# Interface mutations in a minibinder against a 4'-phosphopantetheinyl transferase domain protein

The target was a 4'-phosphopantetheinyl transferase domain-containing protein, possibly represented here by a single domain. Its site combined a hydrophobic, largely helical surface with neighboring loops and arginine-rich patches.

Target sequence: MYWADKSAADHYQEKDLSAEDARRVPGPGSRQARKDDWQVSRALLHHVRQSPGAEGVTSLSHSGGHAICARAPAGWAVGADLERMRARDEARLAEWICSQAEQEALLALEDTARRQHFYLLWTLKEAFIKAAGLAFPADMASVGLMPDACGGWRLRAPPGKWHARSWRLGKEWMASVVWSAPDAEVEGPPVGEPQWRAAADCALPRLAVAGDWPHSAS

Starting 70-residue minibinder: GDEEAVAFMKKFLEEDDDGAFIFKIFFNVMKGASKEMQQVYINLLKEHFAQFDDEEEDEQLQAIVDYFSQ

Predicted structure:
Amino acid sequence: MYWADKSAADHYQEKDLSAEDARRVPGPGSRQARKDDWQVSRALLHHVRQSPGAEGVTSLSHSGGHAICARAPAGWAVGADLERMRARDEARLAEWICSQAEQEALLALEDTARRQHFYLLWTLKEAFIKAAGLAFPADMASVGLMPDACGGWRLRAPPGKWHARSWRLGKEWMASVVWSAPDAEVEGPPVGEPQWRAAADCALPRLAVAGDWPHSAS
Amino acid sequence: GDEEAVAFMKKFLEEDDDGAFIFKIFFNVMKGASKEMQQVYINLLKEHFAQFDDEEEDEQLQAIVDYFSQ
Repeated sequence: MYWADKSAADHYQEKDLSAEDARRVPGPGSRQARKDDWQVSRALLHHVRQSPGAEGVTSLSHSGGHAICARAPAGWAVGADLERMRARDEARLAEWICSQAEQEALLALEDTARRQHFYLLWTLKEAFIKAAGLAFPADMASVGLMPDACGGWRLRAPPGKWHARSWRLGKEWMASVVWSAPDAEVEGPPVGEPQWRAAADCALPRLAVAGDWPHSAS
Repeated sequence: GDEEAVAFMKKFLEEDDDGAFIFKIFFNVMKGASKEMQQVYINLLKEHFAQFDDEEEDEQLQAIVDYFSQ
């Protein structure tokens, strides 16, 4: 897991873009927020690709002039999502994107806790959609969390061995990562815990685990 | 009802700063809406994004339009 703040844009160069991304550079008429996010996220992606293990898979996400990038070994599935948390009508939005159980859990919370949990669910669902390669349309209510038999929560997921973790990053961001190792590689030692790094000249924010769902049994 | 949902979505568009959240929410709302309401939401999206000149936003908008037009 890699983090970049707005200062990462100081390392942005168009010459470092992949051929695909070079075609996608925001034009002069694009919103400034999109141009800023583009520069931060693509500077981060270049930094990650220059790091040892560059042949792995990546998932890039950006929000509010900040970015994250997950990197996993080749053959893995990985998805990441970053959102800047802000006041929303979370109960109303949940009616469209959450299962009934998720809606009930959200409505039991107040103010800041409800906002944090909404963005936990949102980032988890987005990360899952990316990791599982779900085509449009992905029903956001069909992935996320579901009650387990022990009064806790487990992943609501398609078939497979999925793992997920969510963090609050500083006071303003929620991030989630979802990943799965190839089935054929089950005999190897377990892959280590997700580790955070800041991009060059960036400072890593305070990290607080907001959720952790190791799927050790199907 | 429908008028309250439209009012909520209009307010949601007013809070838009980078567009990414908008397309995901509108898509999920439109999946459960009547064809008449789908067109109302498409028109809201077109009006909102017409004030910007961004090729990726235009492509995402067209993808939503194409999906619901069959």

All structures and binding effects were computed, and none was measured experimentally. Each mutant was made from and compared with the baseline, the best design up to that point.

## 1. E57->D

Binder E57, in helix 4, formed a salt bridge with target R31 and lay against R34. Shortening it to aspartate was predicted to leave binding about the same, and the baseline was kept. D57 lost the R34 contact but retained the salt bridge, suggesting that charge mattered more than reach.

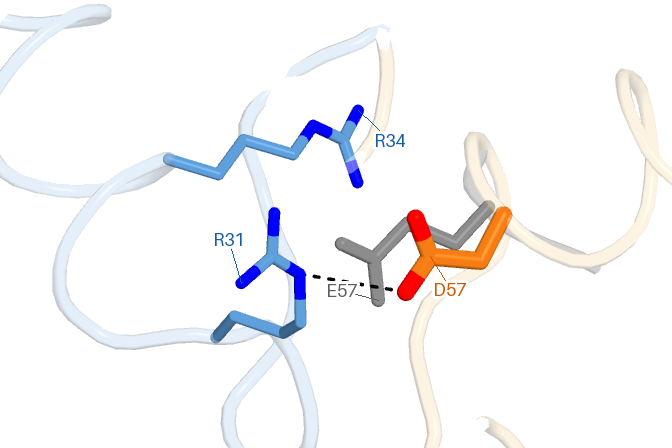
E57->D beside target R31 and R34, with the old side chain gray, the new one orange and target residues blue. These views use one predicted model apiece and draw its polar contacts as dashes; the text goes by what most predictions agree on, which may be fewer bonds.

## 2. F49->Y/D54->H

Binder F49, in helix 3, only grazed target R31, while loop residue D54 hydrogen-bonded to target S30 and paired with R34. The double mutant was predicted to weaken binding and was discarded. Neither new residue held a steady target contact. Loss of the aspartate's polar interactions was the likelier cause, although the mutations were not tested separately.

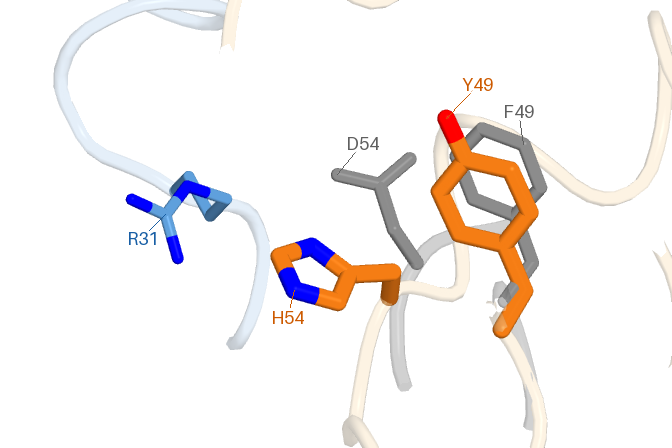
F49->Y/D54->H near target R31, with the old binder laid onto the new pose.

## 3. F21->W

Binder F21, in helix 2, sat among target E83, R88, F118, Y119 and W122. Tryptophan made little difference to predicted binding, so phenylalanine stayed. W21 kept those neighbors and added a hydrogen bond to E83. The pocket apparently accepted a larger aromatic ring without rewarding it.

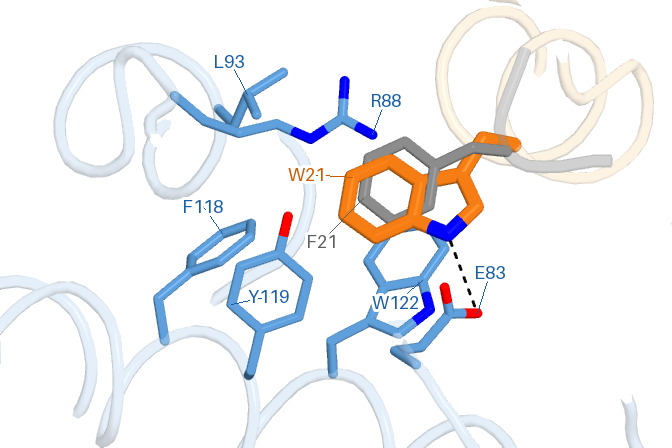
F21->W among target E83, R88, L93, F118, Y119 and W122.

## 4. K31->L

Binder K31, in helix 2, made only glancing contact with target A138 and D139. Leucine was predicted to strengthen binding, and this mutant became the baseline. L31 rested against D139, while binder F27 gained contact with A138 and binder N28 hydrogen-bonded to its backbone. A compact nonpolar side chain may have seated the helix better against this target loop, despite some lost contacts at binder F21 and F27.

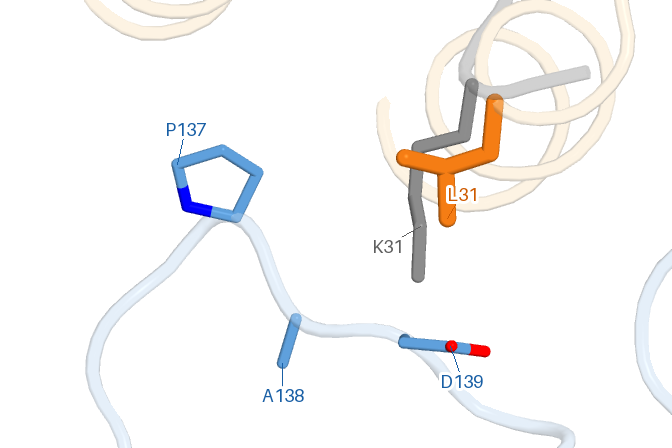
K31->L beside target P137, A138 and D139.

## 5. F52->L

The ring of binder loop residue F52 lay against target R31. With leucine there, predicted binding was essentially unchanged, and the baseline stood. L52 scarcely reached R31, and binder D53 lost its backbone hydrogen bond to target G29. These interactions seemed dispensable, or were offset by changes elsewhere.

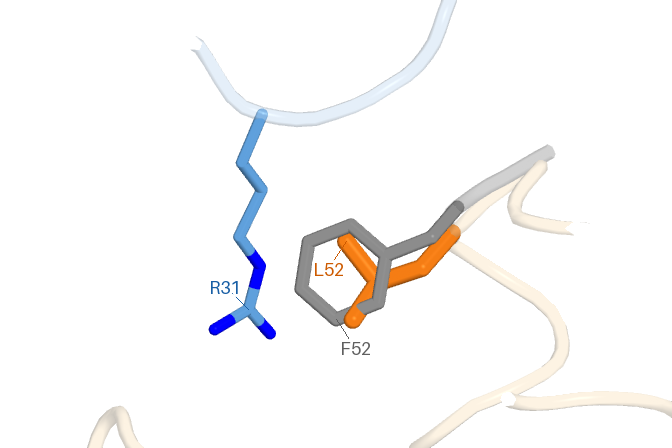
F52->L next to target R31.

## 6. K24->T/I25->F

In binder helix 2, K24 formed a salt bridge with target E126 and touched W122 and F136, while I25 contacted target L93 and W122. Together, the mutations were predicted to weaken binding greatly and were not retained. T24 touched W122 and M140 but lost E126 and F136, and F25 additionally reached I97 and F118. Binder N28 lost its hydrogen bond to target A138. Crowding by the new ring, the shorter reach of threonine, or both could have unsettled the helix.

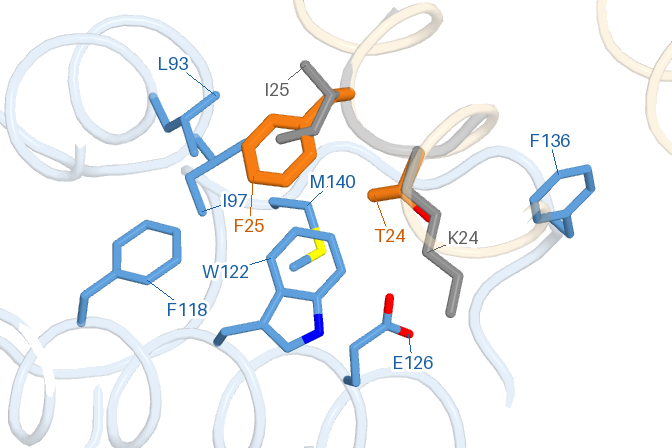
K24->T/I25->F among target L93, I97, F118, W122, E126, F136 and M140.

## 7. L31->F

Binder L31, carried forward in helix 2, contacted target D139. Enlarging it to phenylalanine was predicted to weaken binding, so leucine remained. F31 lay on A138 instead, the bond from binder N28 to A138 disappeared, and binder F23 and Q60 lost contact with target F136. The ring was probably too bulky for a close fit along this loop.

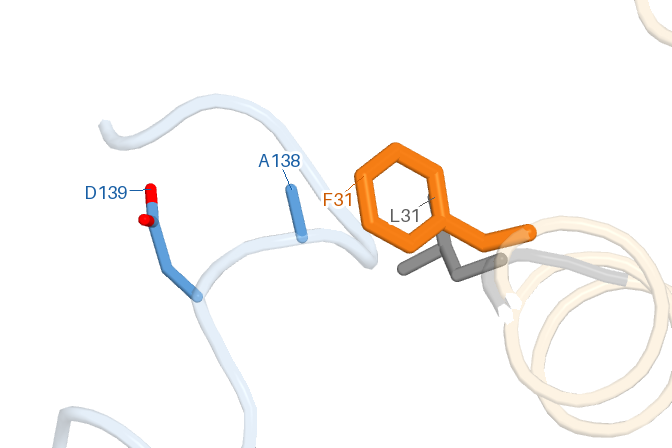
L31->F beside target A138 and D139.

## 8. D18->Y

Binder loop residue D18 lightly brushed target R31 and R34. The tyrosine mutant was set aside because it was predicted to weaken binding. Y18 gained contact with target A33, but binder N28 again lost its bond to A138. Local contacts did not explain the result well, though removing negative charge near arginines may have contributed.

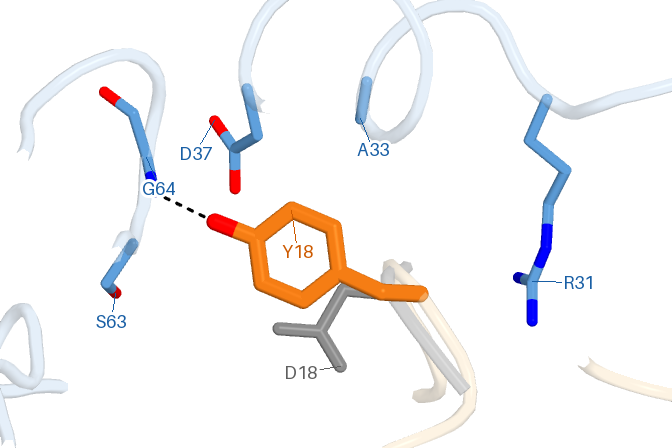
D18->Y with target R31, A33, D37, S63 and G64.

## 9. F12->H

In the baseline, binder F12 of helix 1 made marginal contact with target R88 and L93. Histidine had no clear effect on predicted binding and was not adopted. H12 only skimmed R88, consistent with a peripheral position that had little packing to lose.

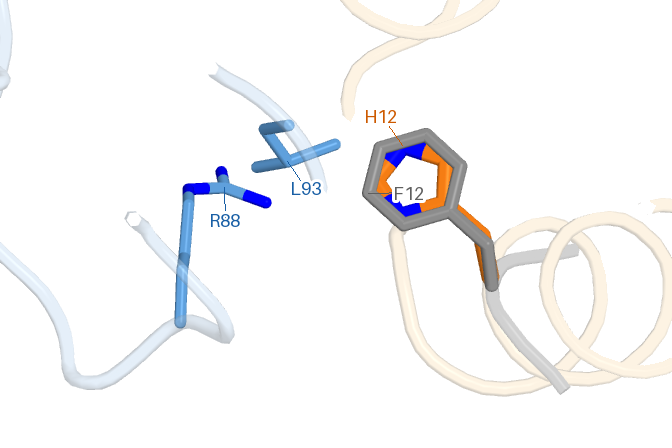
F12->H near target R88 and L93.

## 10. D17->F

Binder loop residue D17 formed a salt bridge with target R86. Phenylalanine was predicted to weaken binding sharply, and the baseline was retained. F17 lay against target R88 and made a backbone hydrogen bond to R31, but the salt bridge was gone. Binder F21, N28 and D53 also lost interactions, suggesting that the aspartate had helped position the wider interface.

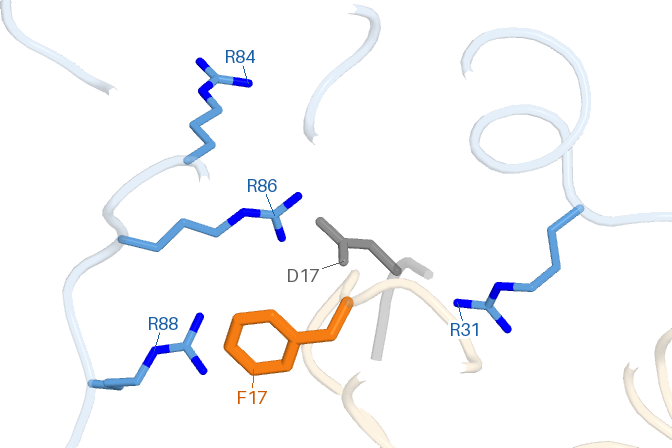
D17->F among target R31, R84, R86 and R88.

## 11. K11->Q/K24->M

Binder K11, in helix 1, had no persistent target contact, whereas K24 paired with target E126 and lay along W122 and F136. Predicted binding stayed about level, and neither mutation was kept. Q11 remained off the interface, while M24 touched W122, F136 and M140. Methionine's long, flexible side chain may have made up for the lost salt bridge through nonpolar packing.

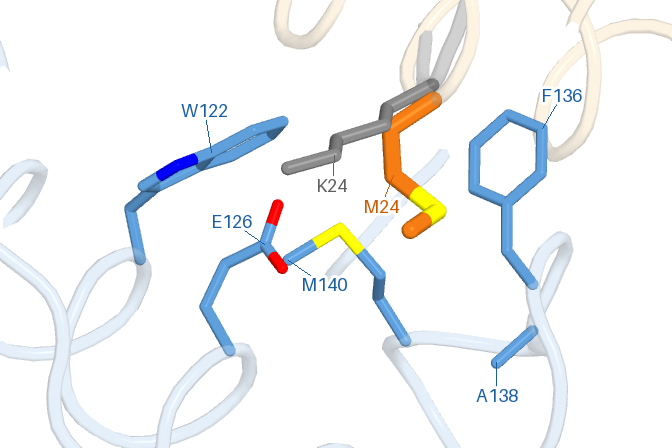
K24->M among target W122, E126, F136, A138 and M140.

## 12. F23->L

Binder F23, in helix 2, leaned on target F136. The change to leucine was predicted to strengthen binding and joined L31 in the baseline. L23 hardly reached F136, while binder D17 gained a salt bridge with target R88 and D18 approached the like-charged target E83. The contacts offered no clear explanation, although less bulk beside F136 might have eased the fit.

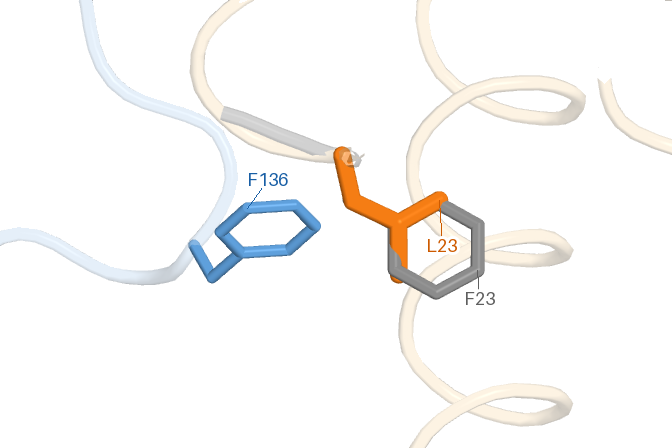
F23->L next to target F136.

## 13. A5->T/Q60->M

Binder A5, in helix 1, just reached target R92, and Q60, in helix 4, contacted target F136. This pair was predicted to strengthen binding, and both mutations entered the baseline. T5 hydrogen-bonded to R92 and touched W96, as suits a side chain bearing both hydroxyl and methyl groups. M60 stayed on F136, giving that ring a less polar partner. Either mutation, or both, could have produced the gain.

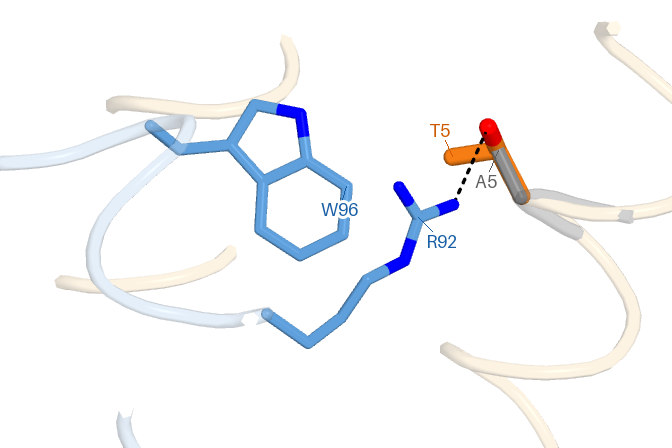
A5->T beside target R92 and W96.

## 14. F21->H

Binder F21 now projected from helix 2 toward target R88, L93, F118 and W122. Histidine was predicted to weaken binding and was dropped. H21 hydrogen-bonded to R88 and still touched W122, but lost L93 and F118. Given the earlier tolerance of tryptophan, the pocket appeared to prefer a large hydrophobic ring to a smaller polar one.

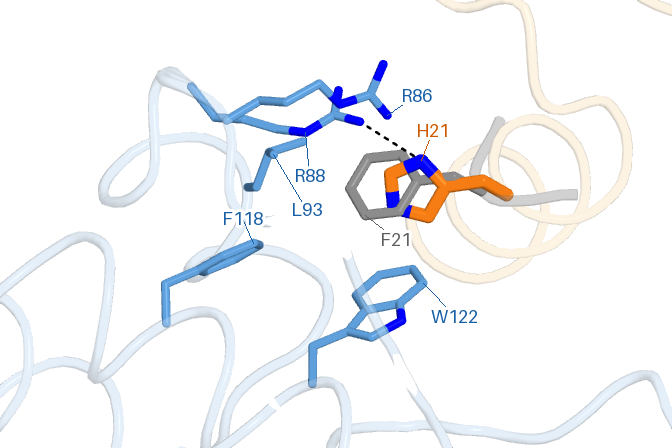
F21->H among target R86, R88, L93, F118 and W122.

## 15. K24->L/E55->R

Binder K24 still paired with target E126 and contacted W122 and F136, while E55, in helix 4, grazed target R23. The combination was predicted to weaken binding, leaving the baseline in place. L24 lost the salt bridge and touched W122, F136 and M140, and R55 hydrogen-bonded to the backbone of R23. Because M24 had made similar contacts without a net penalty, the lost bridge alone seemed an insufficient explanation. Leucine's branched shape or added positive charge near target arginines may have been responsible.

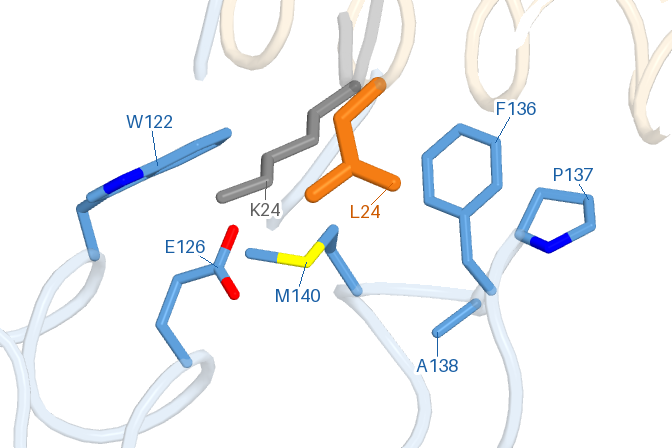
K24->L among target W122, E126, F136, P137, A138 and M140.

## Final design and target preferences

The best design carried A5->T/F23->L/K31->L/Q60->M and had a confidently modelled interface. Together, these mutations were predicted to strengthen binding greatly relative to the start.

Final sequence: GDEETVAFMKKFLEEDDDGAFILKIFFNVMLGASKEMQQVYINLLKEHFAQFDDEEEDEMLQAIVDYFSQ

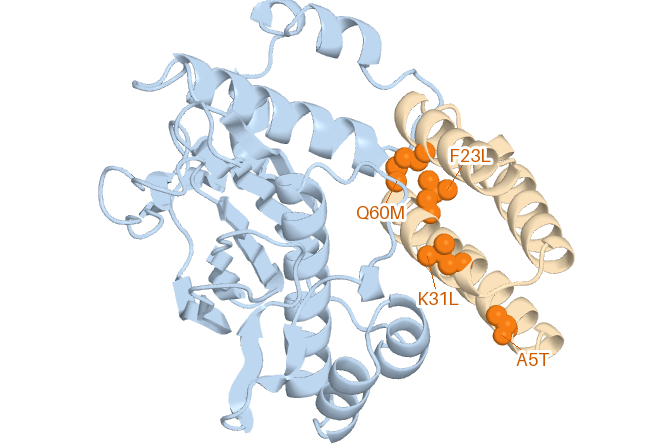
The final complex, with the target pale blue, the binder pale orange and side chains that differ from the start as orange spheres.

The predictions favored a hydrophobic center, with binder F21 and I25 against target L93 and W122, and binder T5, F8, M9 and V29 around target W96. Position 21 suited a large aromatic ring, and position 24 accepted long, flexible lysine or methionine. Along the target loop from F136 to D139, leucine was preferred to phenylalanine at binder positions 23 and 31, while F27, M60, I64 and Y67 supplied further packing. Binder N28 was never mutated, but every mutant that lost its hydrogen bond to target A138 had weaker predicted binding.

Around this center, the predictions favored acidic binder residues facing target arginines: D17 at R86, either acid at position 57 for R31, and probably D54 at R34. They argued against aromatic replacements for binder D17 and D18, a small polar ring at position 21 and excess bulk at position 31. Less certainly, because the evidence came from double mutants, they also disfavored a larger residue at position 25 and positive charge at position 55.